User: The target is an Rrf2 family transcriptional regulator from Bacteroidota, and the binder is an 80-residue minibinder.

Target: MNARFQIAVHILTLLYHANGEVYSSDFISGSVNANPALIRKELSNLRKHGLIESKEGKTGGYTLSKSAGLITLADIYNAVKPASPLGLAKNQPHPECLVGKQVNKHISVLYQDIDHNITQQLDSITLADFGKKFA

Starting binder: SNFYDPEVEQFMQVMVEFAAAGNLDEKDGEELLRDLRKLAKRKGFSDGETKEILLEEISRLKAVGAPDKIIRKLLKMANQ

The predicted pose of the binder on its target:
């Protein structure tokens, strides 16, 4: 389960509907109804991934870095997804076992295929497409 | 658990997700663990219950692959 994807989509949808106005982290935290520390950390991460910009000044806050029609839900997913979306066992399989010596490689390929399919589906939907649902 | 709080559980889940994505460095981990401690105390958890929450969170962070260096720092903080 990835709560961050929903939170990130919520943040970016707010900024889409801001229509160029600047929204503060406090306003965003109130709308998401999540702890402000988590929201500030996510905003920092979204900025690092080039999806938002911070604005300076007394009324500082955040805006989208580019048109919502140029941001896909895949861009958002890639900014928040875990390194191993389906998880990995922490054990070291026995290197002399036929299955044990190969299982990590085959699981890695399977997980890459699943992640690719998720990304493909999300890449077909822009933030603008999604944001219009909140009219 | 007898000490469930939805806001604390959300904080714990999201912090783990930052770690699982490789988005949690040592400084972030320290800051967020301090914020989790403050949140737990604000919700009325005792000092003992708060420590249990922090140790459980650190266990979850280790489980998703947070670096050992970060885990050691956070354990030290939780035991203070």
């Amino acid at each position: 389960m990835n709560a961050r994807f929903q939170i990130a989509v919520h943040i970016l949808t707010l900024l889409y509907h801001a229509n160029g106005e600047v929204y503060s982290s406090d306003f965003i935290s109130g709308s998401v109804n999540a702890n402000p520390a988590l929201i500030r950390k996510e905003l920092s991460n979204l900025r690092k991934h080039g999806l938002i910009e911070s604005k300076e000044g007394k009324t500082g806050g955040y805006t989208l870095s580019k048109s919502a029609g140029l941001i896909t839900l895949a861009d958002i997913y890639n900014a928040v997804k875990p390194a191993s979306p389906l998880g990995l066992a922490k054990n070291q399989p026995h290197p002399e076992c036929l299955v044990g010596k190969q299982v990590n490689k085959h699981i890695s390929v399977l997980y890459q295929d699943i992640d690719h399919n998720i990304t493909q589906q999300l890449d077909s939907i822009t933030l603008a497409d999604f944001g219009k649902k909140f009219a | 658990s007898n000490f469930y709080d939805p806001e604390v559980e959300q904080f714990m889940q999201v912090m783990v997700e930052f770690a699982a994505a490789g988005n949690l460095d040592e400084k972030d981990g320290e800051e967020l663990l301090r914020d989790l401690r403050k949140l737990a105390k604000r919700k009325g958890f005792s000092d003992g219950e708060t420590k249990e929450i922090l140790l459980e969170e650190i266990s979850r962070l280790k489980a998703v692959g947070a670096p050992d260096k970060i885990i050691r720092k956070l354990l030290k903080m939780a035991n203070q």

What does the site look like?

Advisor: It centres on the target helix bearing Ala37, Leu38, Arg40 and Lys41, together with Arg4 and the stretch from Ala79 to Ala83. All structures and outcomes here are computed, with no experimental check. Each variant is built on the reference, the best design so far, and compared with it.

User: Is it correct that Gln13→His, Glu17→Phe, Phe18→Met and Ala21→Ile together outperform the starting binder?

Advisor: No, the variant is predicted to underperform badly, with no reliable placement on the target. Binder Glu17 hydrogen-bonds to the backbone of target Ala3 and Arg4, which phenylalanine's side chain cannot do, though any of the edits may contribute.

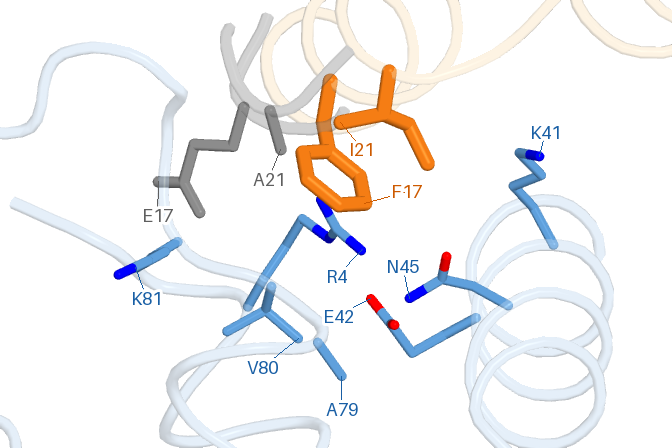
Glu17→Phe and Ala21→Ile with target Arg4 and Val80, showing old side chains in gray, new ones in orange and target residues in blue. These views use one predicted model apiece and draw its polar contacts as dashes; the text counts only contacts that most of the models share.

User: Describe binding with Glu7→Lys, Val14→Pro, Ala21→Lys and Leu32→Glu.

Advisor: It is predicted to be far weaker, and no dependable complex emerges. Binder Val14 and Leu32 originally rest against target Leu38 and Ala37, respectively. Proline may distort the first helix, and glutamate probably suits this nonpolar patch poorly.

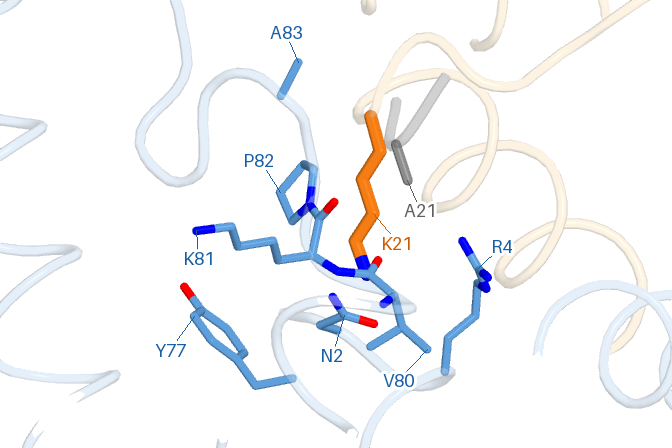
Ala21→Lys with target Arg4, Val80 and Pro82.

User: Briefly: Asp35→Glu and binding?

Advisor: It improves predicted binding, and this variant becomes the reference. Both side chains lie against target Ala37, so the contacts leave the gain unexplained. Glutamate's greater preference for helices may help.

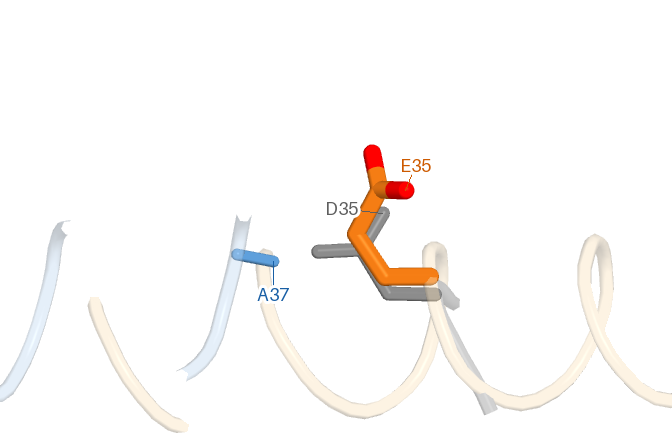
Asp35→Glu with target Ala37.

User: I need a binder at least as good as the reference. Does Lys76→Ala clear that bar?

Advisor: Yes, it roughly matches it in the predictions, but is not carried forward. Neither side chain, on the binder's fourth helix, keeps contact with the target.

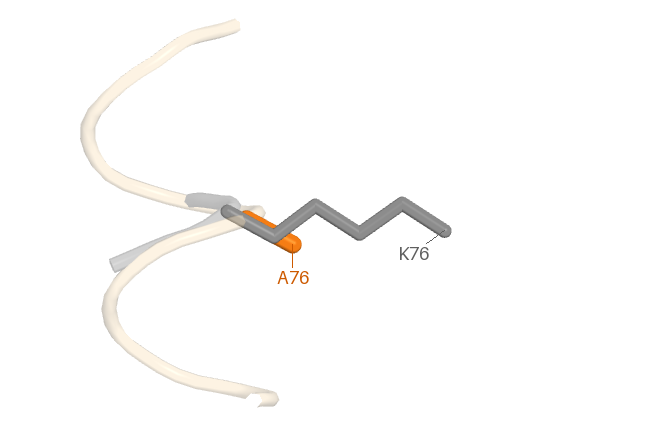
Lys76→Ala, with no target residue close enough to draw.

User: How does predicted affinity change with Glu17→Ser, Asn23→Asp, Glu31→Tyr and Leu32→Met?

Advisor: It falls. Binder Asp23 forms a salt bridge with target Arg4, but the short Ser17 loses the binder's hydrogen bonds to the target's Ala3 and Arg4 backbone. That loss may outweigh the new charge pair.

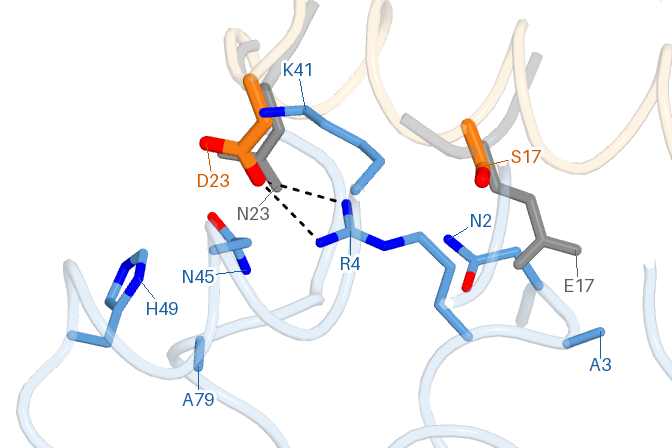
Asn23→Asp and Glu17→Ser with target Ala3, Arg4 and Lys41.

User: What would you anticipate from Glu7→Phe, Glu17→Gln, Phe18→His and Arg42→Ser?

Advisor: A decline in predicted binding. Binder His18 gains hydrogen bonds to target Arg4 and Glu42, but the binder shifts, losing hydrogen bonds from its positions 17, 20 and 23. The new contacts apparently fail to compensate.

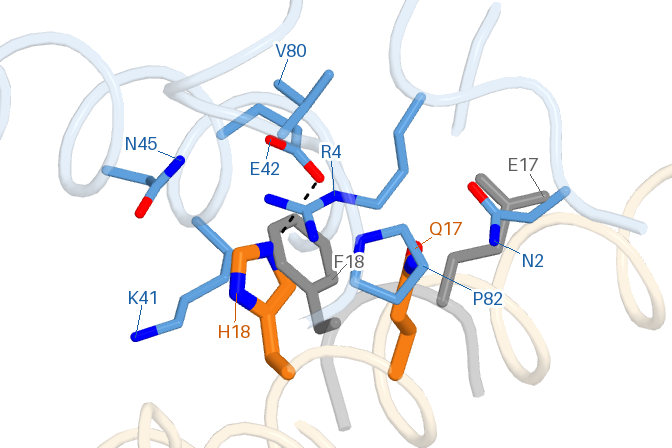
Phe18→His and Glu17→Gln with target Arg4, Lys41 and Glu42.

User: Is it correct that Leu39→Lys outperforms the reference?

Advisor: No, it is predicted to do far worse, with no trustworthy binding arrangement. Binder Leu39 only grazes target Asn35, so contacts explain little. Added positive charge may be unwelcome near target Arg40 and Lys41.

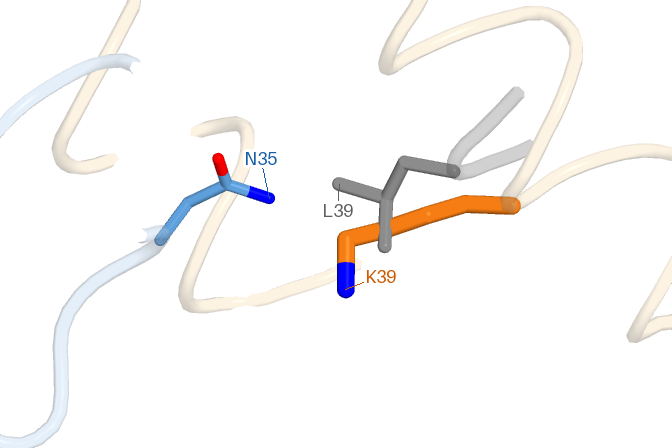
Leu39→Lys with target Asn35.

User: How does a variant with Phe11→Lys, Glu17→Asp, Leu32→Tyr and Leu39→His bind?

Advisor: Far more weakly, by prediction, and its position is uncertain. Lysine puts charge where binder Phe11 covers target Leu38, and aspartate may not reach the target backbone as glutamate does. Neither effect is isolated.

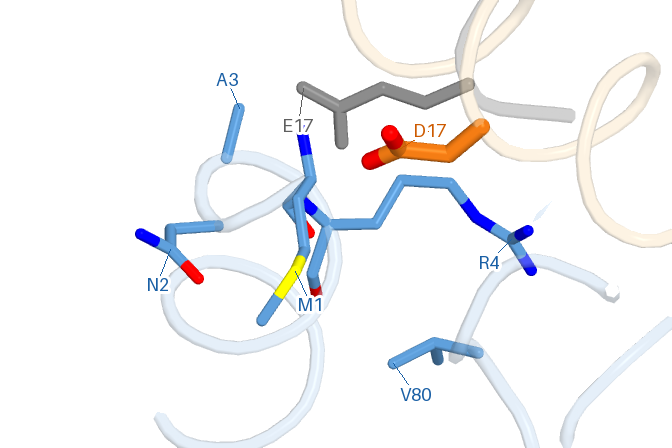
Glu17→Asp with target Asn2, Ala3 and Arg4.

User: Briefly: Gln10→Asn, Phe11→Leu, Phe18→Tyr and Asn23→Gln?

Advisor: They greatly impair predicted binding. Binder Tyr18 and Gln23 add hydrogen bonds to target Glu42 and Ala79, respectively, yet binder Glu17 loses its bonds to the target backbone, and position 11 stops pressing on target Asn35.

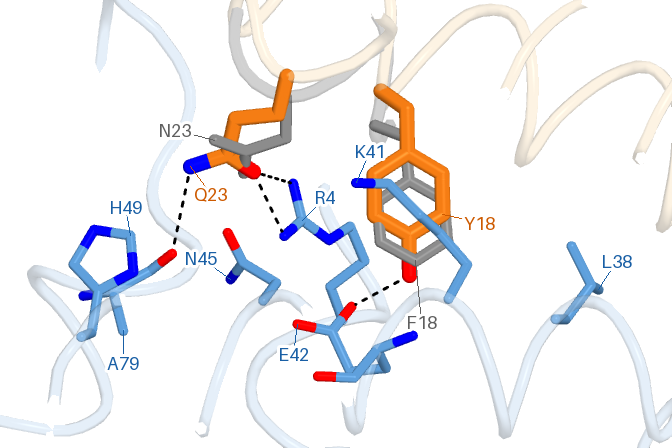
Phe18→Tyr and Asn23→Gln with target Arg4, Glu42 and Ala79.

User: Does a variant with Phe18→Leu, Ala21→Leu, Asp28→Gly and Glu31→Lys at least equal the reference?

Advisor: No, it is predicted to fall far short, without a convincing complex. It removes binder Asp28's salt bridge to target Lys41 and the binder ring lying against target Arg4, Lys41 and Glu42. Either could matter.

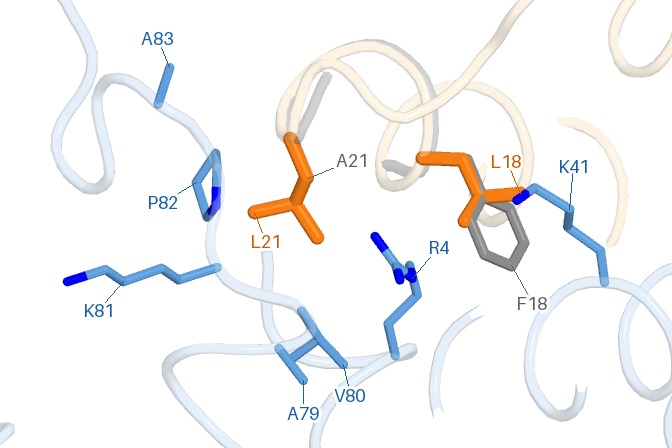
Ala21→Leu and Phe18→Leu with target Arg4, Lys41 and Pro82.

User: Describe the change in predicted affinity from Phe3→Asn, Asn23→Gln, Leu32→Phe and Leu33→Phe.

Advisor: It rises, and all four edits enter the reference. In the binder's loop, the longer Gln23 keeps the hydrogen bonds to target Arg4 and Lys41 and adds others to target Asn45 and the Ala79 backbone. Binder Phe32 extends the packing on target Ala37 and Leu38 to Lys41. Binder positions 3 and 33 make no lasting target contact, but credit cannot be divided.

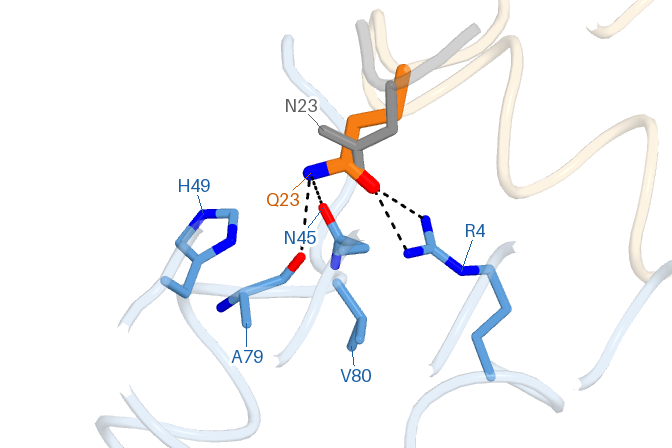
Asn23→Gln with target Arg4, Asn45 and Ala79.

User: What would you expect from Gln10→Asn, Gln23→Tyr, Phe32→Leu and Ala63→Gln?

Advisor: A large predicted decline. Binder Tyr23 leans on target Lys41 and Asn45 but gives up the hydrogen bonds to target Arg4, Asn45 and Ala79. Binder positions 10 and 32 also lose touch with target Ala34 and Lys41, respectively.

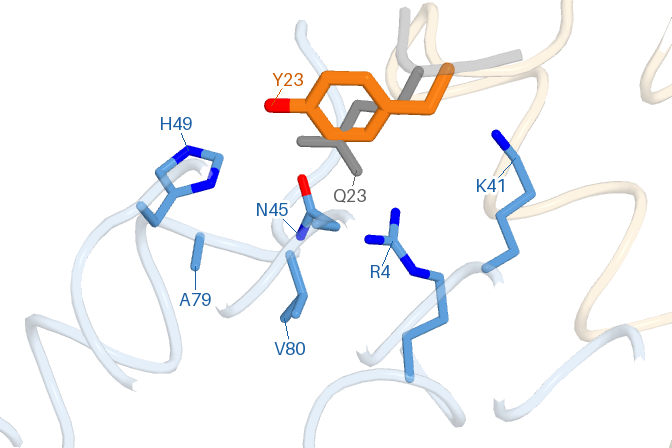
Gln23→Tyr with target Arg4, Lys41 and Asn45.

User: Is it correct that Gln13→Tyr, Phe18→Trp, Ala21→Gln and Glu31→Tyr beat the reference?

Advisor: No, predicted binding is much poorer. The larger side chains add contacts, but binder Glu17 and Ala20 lose hydrogen bonds to the target backbone, and position 31 loses its salt bridge to target Arg40. Extra bulk may hinder close seating.

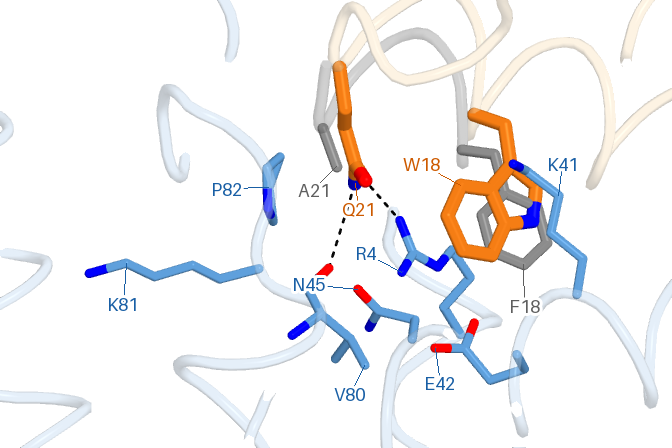
Phe18→Trp and Ala21→Gln with target Arg4, Asn45 and Pro82.

User: Describe how Ala63→Asp binds compared with the reference.

Advisor: About equally in the predictions, so the reference stays. A glancing contact with target Lys90 becomes a salt bridge, which may gain little if water competes for both charges.

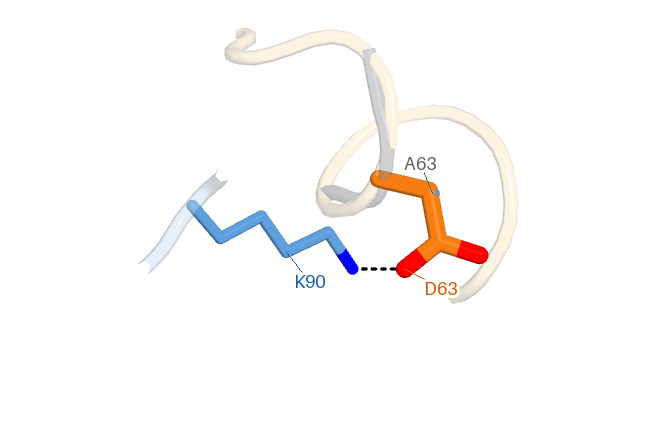
Ala63→Asp with target Lys90.

User: Briefly: Phe11→Leu and binding?

Advisor: It impairs predicted binding. Leucine still meets target Asn35 and Leu38, so no partner is lost, but the broader aromatic ring probably covers them better.

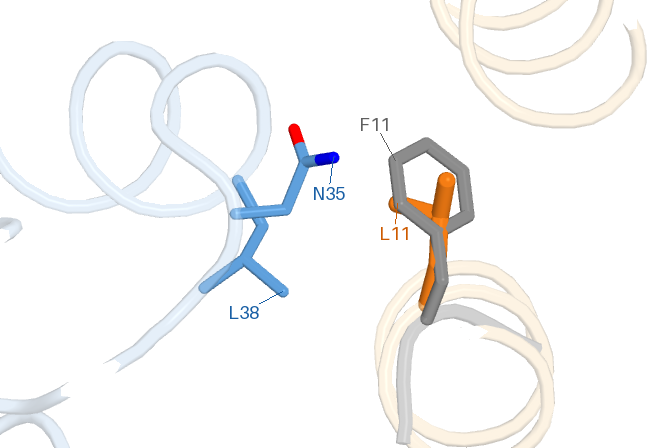
Phe11→Leu with target Asn35 and Leu38.

User: I need to match the reference. Do Gln13→Glu, Val16→Ala, Asp28→Glu and Glu31→Asp manage that?

Advisor: Yes, predicted binding is similar, though the edits are not kept. Binder Glu28 preserves the salt bridge to target Lys41, while binder Asp31 loses the one to target Arg40, suggesting that pair is dispensable here.

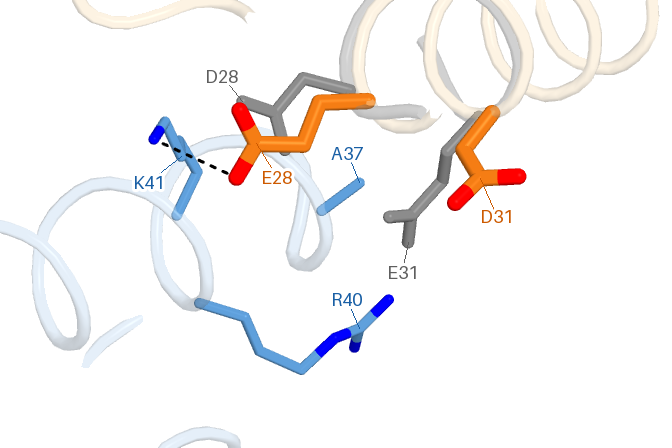
Asp28→Glu and Glu31→Asp with target Arg40 and Lys41.

User: How does predicted affinity respond to Leu39→Asp?

Advisor: It holds steady, and the reference is unchanged. Aspartate adds a hydrogen bond to target Asn35. This suggests that lysine's trouble here, in an earlier reference, comes from its charge or length more than from losing leucine.

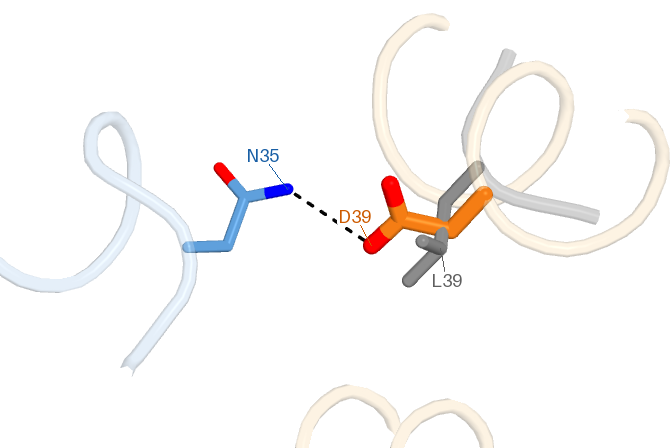
Leu39→Asp with target Asn35.

User: What would you anticipate from Glu17→Gln, Ala20→Val, Phe32→Trp and Glu35→Lys?

Advisor: A steep predicted decline. Binder Gln17 keeps the bonds to the target backbone, but binder Trp32 leaves target Ala37. Binder Lys35 sits near target Arg40, whose salt bridge with binder Glu31 disappears, so repulsion plausibly contributes.

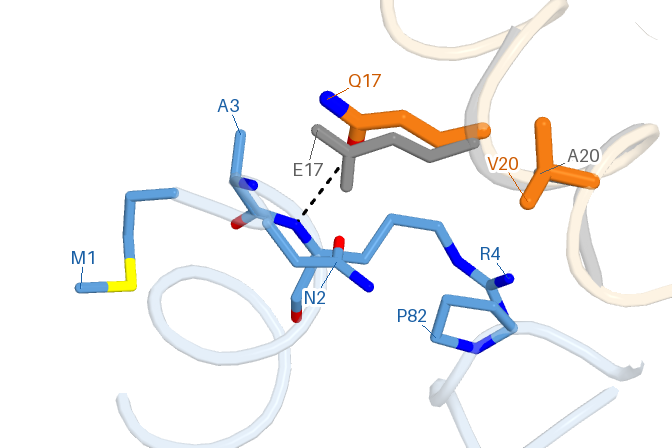
Glu17→Gln and Ala20→Val with target Ala3, Arg4 and Pro82.

User: Is it correct that Asp5→Glu, Gln23→Asn, Glu31→Asp and Phe32→Leu outperform the reference?

Advisor: No, the variant is predicted to underperform. Binder Asn23 misses target Asn45 and Ala79, binder Asp31 loses target Arg40, and binder Leu32 retains only target Ala37. This supports a role for reach at positions 23 and 32 without separating them.

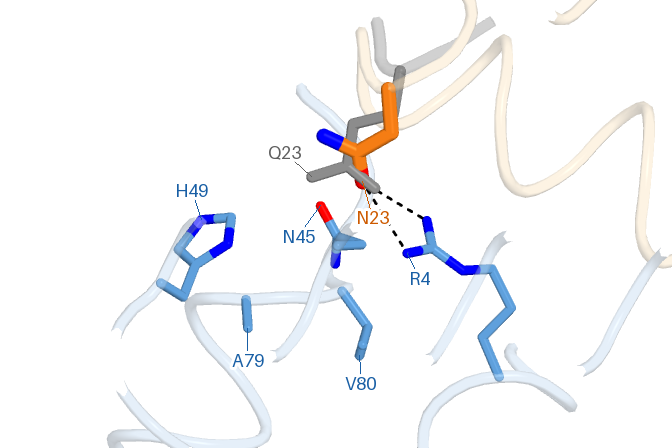
Gln23→Asn with target Arg4, Asn45 and Ala79.

User: Which design is best overall?

Advisor: The one carrying Phe3→Asn, Asn23→Gln, Leu32→Phe, Leu33→Phe and Asp35→Glu. It is predicted to bind far better than the start, with a confidently modelled interface.

Final binder: SNNYDPEVEQFMQVMVEFAAAGQLDEKDGEEFFRELRKLAKRKGFSDGETKEILLEEISRLKAVGAPDKIIRKLLKMANQ

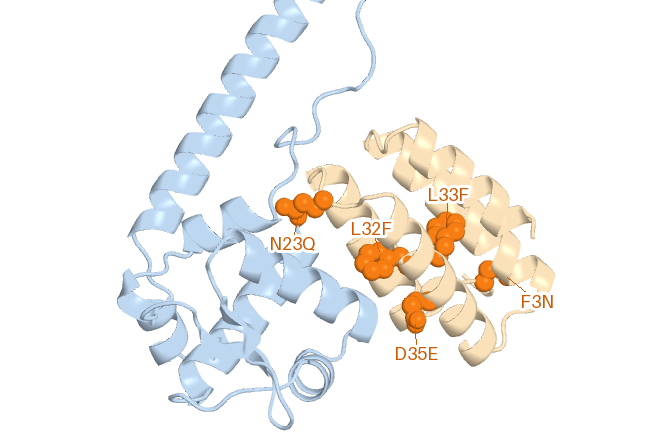
The final complex, with the target pale blue, the binder pale orange and side chains that differ from the start as orange spheres.

User: What does this target want from a binder?

Advisor: On the binder's first helix, the predictions favor Phe11 and Val14 over target Leu38, Glu17 bonding to the target's Ala3 and Arg4 backbone, and Phe18 against target Arg4, Lys41 and Glu42. In the loop, they favor Gln23 linking target Arg4, Asn45 and Ala79. On the second helix, they favor an acid at 28 for target Lys41, Phe32 across target Ala37, Leu38 and Lys41, and glutamate at 35. Of these preferences, only those at 11 and 35 rest on single edits.

They disfavor lysine at binder position 39 and, less certainly because the edits come in groups, positive charge at 31 or 35, bulk in place of binder Ala20 or Ala21, and proline within the first helix. Variants that add contacts while losing Glu17's hold on the target backbone are consistently predicted to bind more weakly.